Engineer: The target is a PPOX class F420-dependent oxidoreductase from Actinomycetota, possibly a single domain of it.

Target sequence: MITDEKYARLTTYTRSGEAKTLPIWLADLGDGTCGFTTWSGSWKAKRLTNDPRVELQASDTRGHINEGSEPLTGTAIIAYDADFVRVRKAIQAKYGFEVTLIRLLVWLKTLFGGGGPSDCAIIITLQD

Starting nanobody, numbered sequentially along the chain: EVQLVESGGGLVQAGGSLRLSCVASGITVGSNSLAWYRQPPGNERDWVATIAKRYTQYADSVKGRFTVSRDNAKNTLYLQMNSLEPEDTATYYCWDFKNEIWGQGTLVTVSS

Predicted starting complex, target first:
């Protein structure tokens, strides 16, 4: 199961169809979907607003695909409020202390003009 | 082989309604996530609506006016389009997320 992997590479698409990839944390949500939290102002969130197509593939922390892994296709939604909290809790449960440390580092980066704190969730339904 | 065939497009007056159909073969409509996209003349293809196992979702521009649904017995995806506006003029395509395949499209023209 891709949700058993520590990292996954997410592919999203621009309006013109160009693929963009980045590594993500990914948690099982217990209802046949998986997801992660992100900032609604990020380019991945903006791309998914315009085109919900996604691919996921097991990867390392830099997004290099793991040998022997297969890409999985799916569709994504952007969720807020209660669904964001649900996904945040699933990520916290899977990654524990690493989530707290990474949130602190992201918070520090936002104080210096980079990105913003997570405020939404990407919930993915995989095909197959 | 997997095929998707759209139909139901045509000319309609602003404020009118149309129902588009996408008949699938080689897949089971009820098991796959499927979507409608549209390509306005001279523009990129835009996402319109998705139907997945546990949800439907709509682009902001069509919320409240369009409804996506499926009929598993007919292996068909539908898009009910109400309160049509000239800006809805486009070729409409269905998409299968699993096989990554497009239909051939059906043209919808909304006159003012």
């Amino acid at each position: 199961m891709i949700t058993d992997e520590k990292y996954a590479r997410l592919t999203t698409y621009t309006r013109s169809g160009e693929a963009k990839t980045l590594p993500i944390w990914l948690a099982d949500l217990g209802d046949g979907t998986c997801g992660f939290t992100t900032w609604s102002g990020s380019w991945k969130a903006k791309r998914l607003t315009n085109d919900p197509r996604v691919e996921l593939q097991a990867s390392d922390t830099r997004g290099h695909i793991n040998e022997g892994s297969e890409p999985l296709t799916g569709t994504a939604i952007i969720a807020y409020d209660a669904d964001f909290v649900r996904v945040r809790k699933a990520i916290q449960a899977k990654y524990g202390f690493e989530v707290t440390l990474i949130r602190l580092l992201v918070w520090l980066k936002t104080l210096f003009g980079g990105g913003g704190p997570s405020d939404c969730a990407i919930i993915i339904t995989l095909q197959d | 082989e997997v095929q998707l065939v759209e139909s139901g497009g045509g000319l309609v007056q602003a404020g009118g309604s149309l129902r588009l159909s996408c008949v699938a073969s080689g897949i089971t409509v009820g098991s796959n996530s499927l979507a409608w996209y549209r390509q306005p003349p001279g523009n990129e293809r835009d996402w319109v609506a998705t139907i997945a196992k546990r949800y439907t979702q709509y682009a902001d521009s069509v919320k409240g006016r369009f409804t996506v649904s499926r009929d598993n017995a007919k292996n068909t995806l539908y898009l009910q389009m109400n309160s049509l506006e000239p800006e809805d003029t486009a070729t409409y395509y269905c998409w299968d997320f699993k096989n990554e395949i497009w239909g051939q499209g059906t043209l919808v023209t909304v006159s003012s």

Analyst: All structures here are computed, and every statement about binding is a prediction from a modeled interface rather than a measurement.

Engineer: What happens with Gln57Asn in the nanobody's CDR2, plus Lys98Arg and Asn99His in CDR3?

Analyst: Predicted binding is weaker. In the starting design, Gln57 rests against the target's Ile77, Lys98 lies along its Gln127 and Asp128, and Asn99 has no lasting partner. The shorter Asn57 might fall short of Ile77, but the variant has no reliable pose in which to check. The starting design remains the parent.

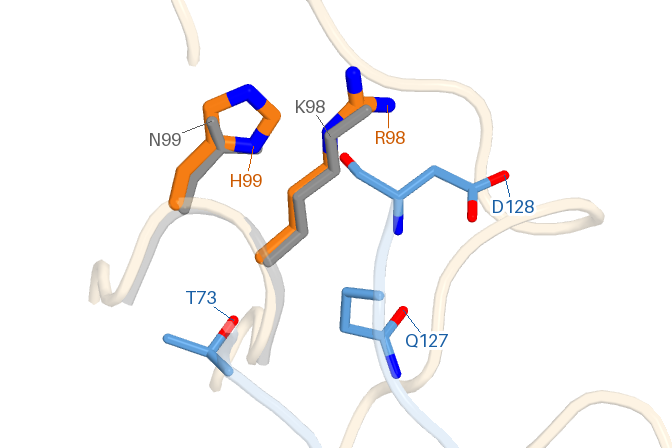
Lys98Arg and Asn99His near target Thr73, Gln127 and Asp128, with old side chains gray, new ones orange and target residues blue. In every panel, a dashed line is a polar contact in that particular model; the text counts only contacts that most of the models share.

Engineer: What about Tyr55Thr in CDR2 with Phe97Thr and Glu100His in CDR3?

Analyst: That design ranks far worse, and its placement is uncertain. The parent's Tyr55 leans on target Ile77, while Phe97 covers target Pro52, Arg53, Thr75 and Gln127. Threonine offers much less surface than either ring. Losing that coverage plausibly outweighs any relief from removing Glu100, which sits near the target's similarly charged Glu55.

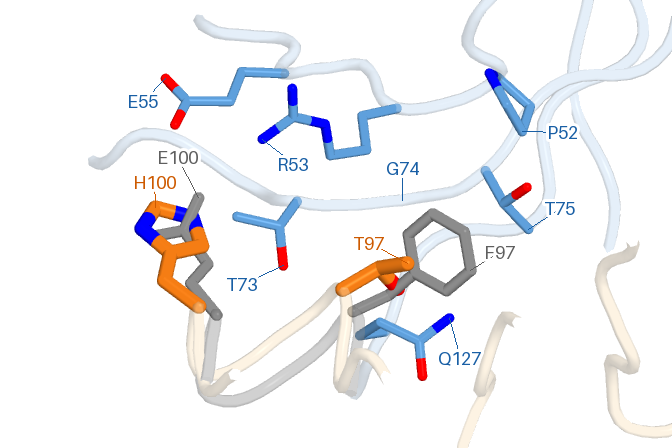
Phe97Thr and Glu100His overlaid on the parent's pose, near target Pro52, Arg53, Glu55 and Thr75.

Engineer: How does Ser31Arg in CDR1 fare alongside Arg54Lys in CDR2 and Lys98Arg?

Analyst: Predicted binding is stronger, and this becomes the parent. The contacts offer little explanation. Arg31 only grazes target Gln127, as serine did, and Lys54 keeps the hydrogen bond to the backbone of target Asp31. Arg98 stays against Gln127 but leaves Asp128. No single mutation can take the credit, though arginine at 98 is evidently tolerated in this company.

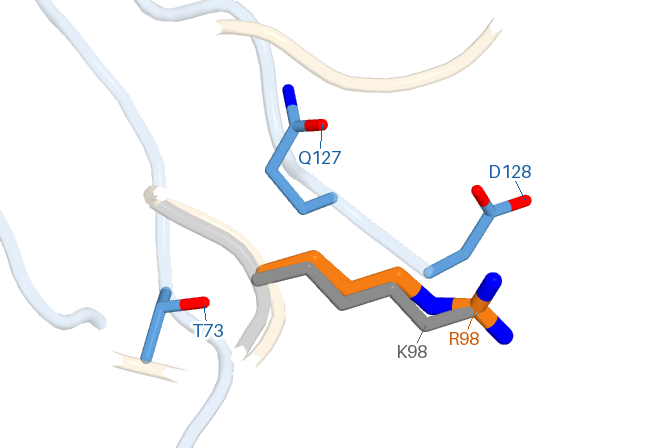
Lys98Arg beside target Thr73, Gln127 and Asp128.

Engineer: Suppose we add Ser33Asp in CDR1, Thr50Ser in CDR2 and Arg98Phe.

Analyst: They are predicted to diminish binding sharply, leaving no dependable pose. The parent's Ser33 hydrogen-bonds to target Gln127 through both backbone and side chain, Arg98 rests on that same residue, and Thr50 just brushes target Pro52 and Thr75. Adding a negative charge and removing a positive one so near the target's Asp128 may be unfavorable.

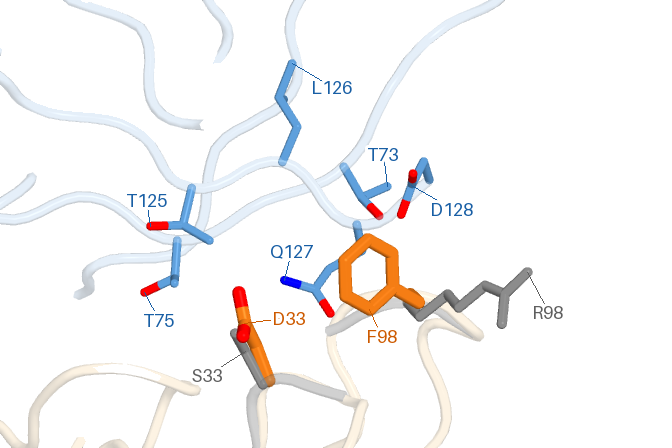
Ser33Asp and Arg98Phe overlaid on the parent's pose, near target Thr125, Gln127 and Asp128.

Engineer: And Arg31Ala with Trp95Asp and Asn99His, the latter pair in CDR3?

Analyst: This ranks better, and all three mutations carry forward. Trp95 lay against target Arg53, whereas Asp95 makes no consistent contact. Instead, His99 now stacks against Arg53 and hydrogen-bonds to it, where asparagine had no partner. Ala31 only skims target Asp128.

Other binder residues adjust too. Asn32 gains a hydrogen bond to the Asp128 backbone, the Asp96 backbone bonds to Gln127, and Trp47 settles against target Asp51. In exchange, Ser33 loses its side-chain bond to Gln127, Gln57 eases off Ile77, and the Phe97 backbone releases target Thr73. Removing the bulky tryptophan may let histidine reach Arg53, but the mutations' effects cannot be separated.

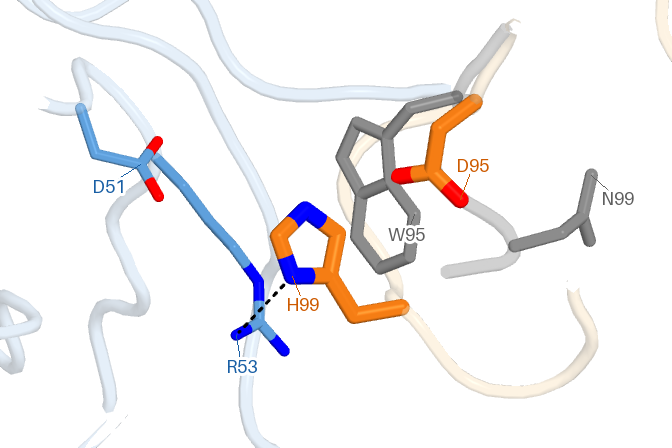
Asn99His and Trp95Asp near target Asp51 and Arg53, with the old binder overlaid on the new pose.

Engineer: What do Thr28Asp in CDR1, Lys54Arg and Gln57Asn do to that parent?

Analyst: Predicted binding is much weaker, with no trustworthy pose. The parent's contacts hardly account for it: Thr28 has no regular partner, Lys54 now only grazes target Asp31, and Gln57 lightly touches target Pro52, Ala76 and Ile77. Gln57Asn has appeared in another weaker design, which makes it a suspect without proving it responsible.

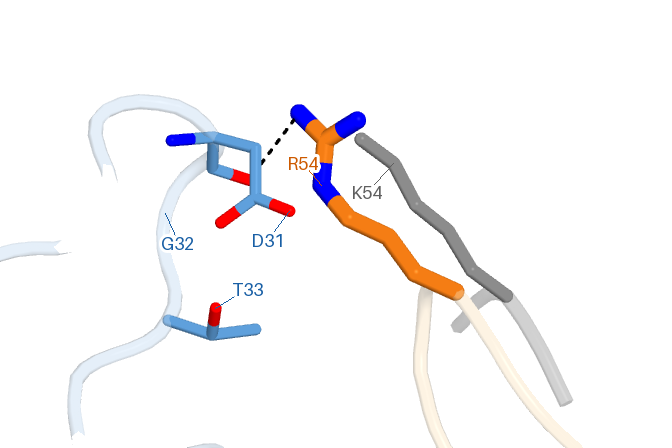
Lys54Arg beside target Asp31, Gly32 and Thr33.

Engineer: What about Glu100Lys by itself?

Analyst: It is predicted to boost binding, and the design becomes the parent. Neither the outgoing glutamate nor the lysine holds a steady contact with the target, so direct interactions do not explain the gain. This position lay near target Glu55 in the starting design, so the charge reversal may improve longer-range electrostatics.

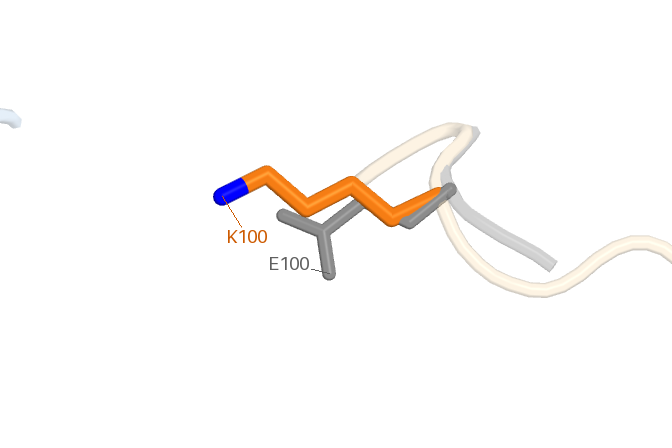
Glu100Lys, with no target residue close enough to be drawn.

Engineer: How does another lysine fare, with Ala31Lys?

Analyst: Predicted binding is essentially unchanged, so the parent keeps alanine. Ala31 makes glancing contact with target Asp128, and lysine forms no persistent interaction, despite the opposite charge nearby. Its flexible side chain probably stays in solvent. Extra positive charge does not help everywhere.

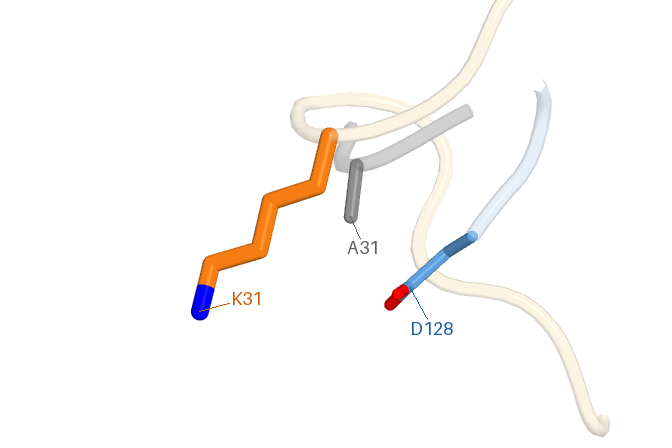
Ala31Lys near target Asp128.

Engineer: What is the effect of Asp96Phe in CDR3?

Analyst: The design ranks worse and is set aside. The hydrogen bond to target Gln127 survives, since it comes from the binder's backbone, but the neighbors shift. Phe97 leaves target Pro52 and picks up Gln127, while His99 loses both its hydrogen bond and its packing with Arg53. I infer that aspartate helps hold the loop in a shape that the bulky ring disturbs.

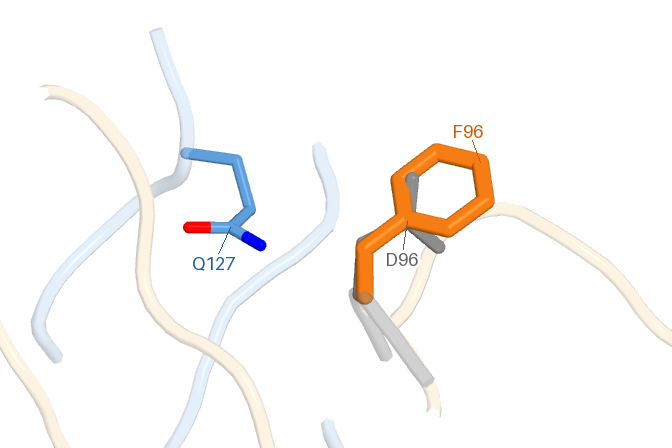
Asp96Phe beside target Gln127.

Engineer: Take Asn32Asp in CDR1 together with Thr50Arg and Asp96Gln.

Analyst: Predicted binding falls steeply, and the binder has no well-defined placement. The parent's Asn32 lies against target Gln127 and hydrogen-bonds to the Asp128 backbone. Aspartate lacks its side-chain hydrogen donor and could repel Asp128. A long arginine might crowd the spot where Thr50 brushes target Pro52 and Thr75, and glutamine could unsettle the loop where the Asp96 backbone meets Gln127. Any of these could contribute.

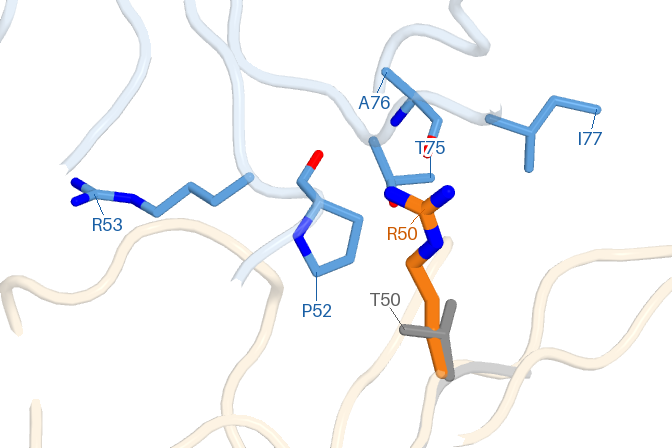
Thr50Arg overlaid on the parent's pose, near target Pro52, Arg53, Thr75 and Ile77.

Engineer: How about Asn32Thr, Tyr55Phe and Phe97Asn?

Analyst: Together they rank far worse, without a credible pose. The parent's Phe97 covers target Pro52, Arg53 and Thr75, and its backbone now hydrogen-bonds to Arg53. A small polar amide seems a poor substitute for that ring. Thr32 may also miss the Asp128 backbone that asparagine reaches. Tyr55Phe retains a ring for target Ile77 and looks milder, though this design cannot establish that.

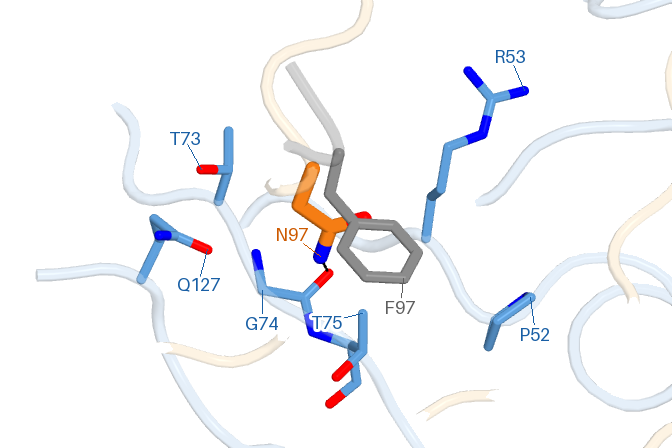
Phe97Asn among target Pro52, Arg53, Thr73 and Thr75.

Engineer: What comes of Ala31Gly, Tyr55Val and Arg98Gln?

Analyst: Predicted binding is far weaker, and no pose is convincing. In the parent, Arg98 lies on target Thr73 and bonds to Arg53 through its backbone. Glutamine could keep that bond, but it is shorter and uncharged. Valine has less reach toward target Ile77 than tyrosine, and glycine may loosen CDR1 where Ala31 skims Asp128. The cost cannot be divided among them.

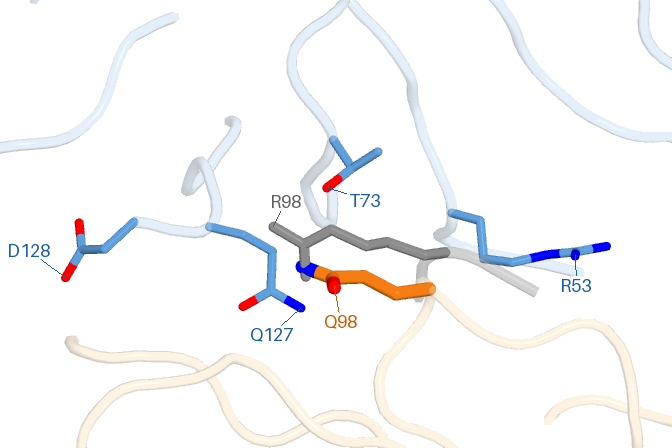
Arg98Gln near target Arg53, Thr73, Gln127 and Asp128.

Engineer: And Ser33Ala, Asp96Arg and Phe97Leu?

Analyst: These are predicted to diminish binding greatly, and the pose is unresolved. The parent's Ser33 and Asp96 both bond to target Gln127 through their backbones, so new side chains might act by changing loop shape. Leucine keeps position 97 hydrophobic but lacks the flat face that phenylalanine presents to target Pro52, Arg53 and Thr75.

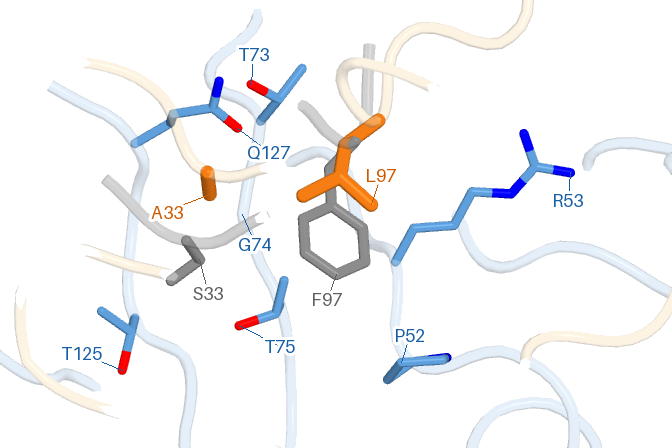
Phe97Leu and Ser33Ala near target Pro52, Arg53, Thr75 and Gln127.

Engineer: What if the mutations are Asn32Ser, Asp96Gln and Phe97Tyr?

Analyst: The design ranks much worse, with no secure placement. Tyrosine preserves the ring, but its hydroxyl needs room and a polar partner, which the patch around target Pro52 and Thr75 may not supply. Serine may be too short for Asn32's bond to the Asp128 backbone, and Asp96 is again replaced beside Gln127, so tyrosine alone cannot be blamed.

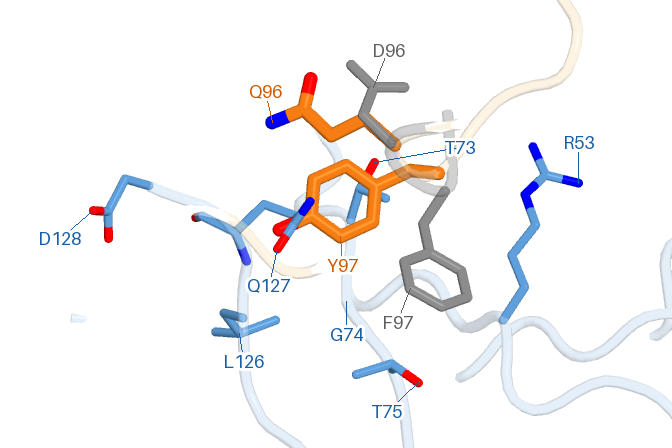
Phe97Tyr and Asp96Gln overlaid on the parent's pose, near target Arg53, Thr75 and Gln127.

Engineer: How does Phe97Tyr do with Ser33Glu and Asp96Pro?

Analyst: Predicted binding is again far weaker, and the binder's position is unclear. Proline restricts the backbone and has no amide hydrogen, which could disrupt the bond from position 96 to target Gln127. Glutamate adds bulk and negative charge where Ser33 meets that same residue. Those changes obscure how well tyrosine replaces phenylalanine against Pro52, Arg53 and Thr75.

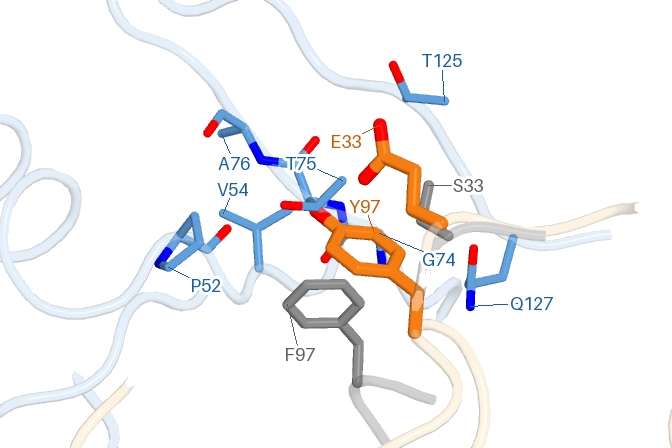
Phe97Tyr and Ser33Glu overlaid on the parent's pose, near target Pro52, Thr75, Thr125 and Gln127.

Engineer: What does Phe97Asn do on its own?

Analyst: It ranks far worse, and no reliable pose remains. This mutation is therefore enough to cause a large predicted loss, without the accompanying changes at 32 and 55. Asparagine could in principle make the same backbone bond to target Arg53, so the likely cause is losing the ring's broad nonpolar contact with Pro52, Arg53 and Thr75.

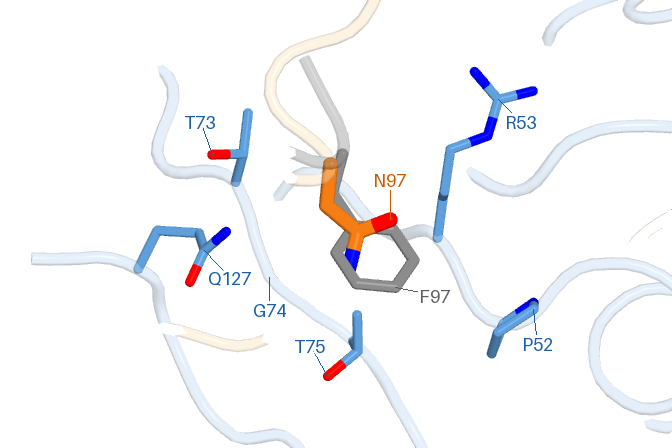
Phe97Asn beside target Pro52, Arg53, Gly74 and Thr75.

Engineer: Which design is best overall?

Analyst: The parent established by Glu100Lys. It ranks far better than the start and has a confidently predicted interface. Its mutations are Ser31Ala, Arg54Lys, Trp95Asp, Lys98Arg, Asn99His and Glu100Lys.

Final sequence: EVQLVESGGGLVQAGGSLRLSCVASGITVGANSLAWYRQPPGNERDWVATIAKKYTQYADSVKGRFTVSRDNAKNTLYLQMNSLEPEDTATYYCDDFRHKIWGQGTLVTVSS

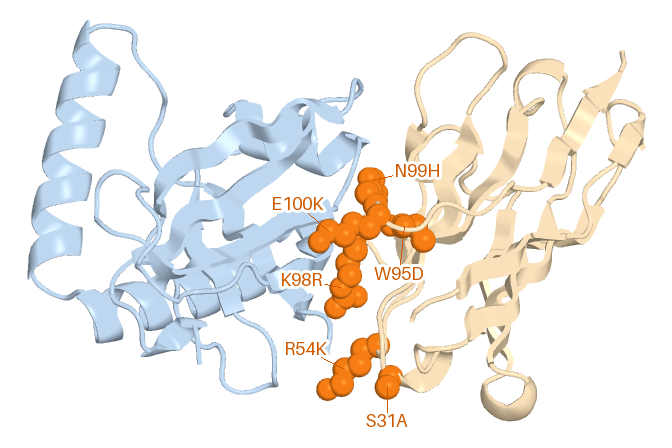
The whole final complex, with the target pale blue, the binder pale orange and side chains that differ from the start as orange spheres.

Engineer: So what does this target want from a binder?

Analyst: The predictions favor a CDR3 fitted around the target's Arg53. Phenylalanine at binder position 97 has the clearest support, covering target Pro52, Arg53 and Thr75. Beside it, Arg98 lays a long side chain on target Thr73 and bonds to Arg53 through its backbone, while His99 offers Arg53 a ring capable of hydrogen bonding. Aspartate at 96 appears to support this arrangement, and lysine is favored over glutamate at 100.

At the target's chain end, Asn32 supplies an amide for the Asp128 backbone, and the backbones of Ser33 and Asp96 hold Gln127. Tyr55 provides an aromatic surface for target Ile77. The binder's framework also participates: Tyr37 bonds to target Asp51, Trp47 covers Asn50 through Pro52, Glu44 meets Ser16, and Asp46 forms a salt bridge with Arg15. Those framework positions are never varied, so their value is inferred from contacts alone.

The predictions argue most directly against a small polar residue at 97 and a bulky ring at 96, and show no benefit from lysine at 31. More tentatively, because the mutations come in groups, they disfavor acidic residues at 32 or 33, smaller side chains at 55 or 57, and uncharged replacements for Arg98.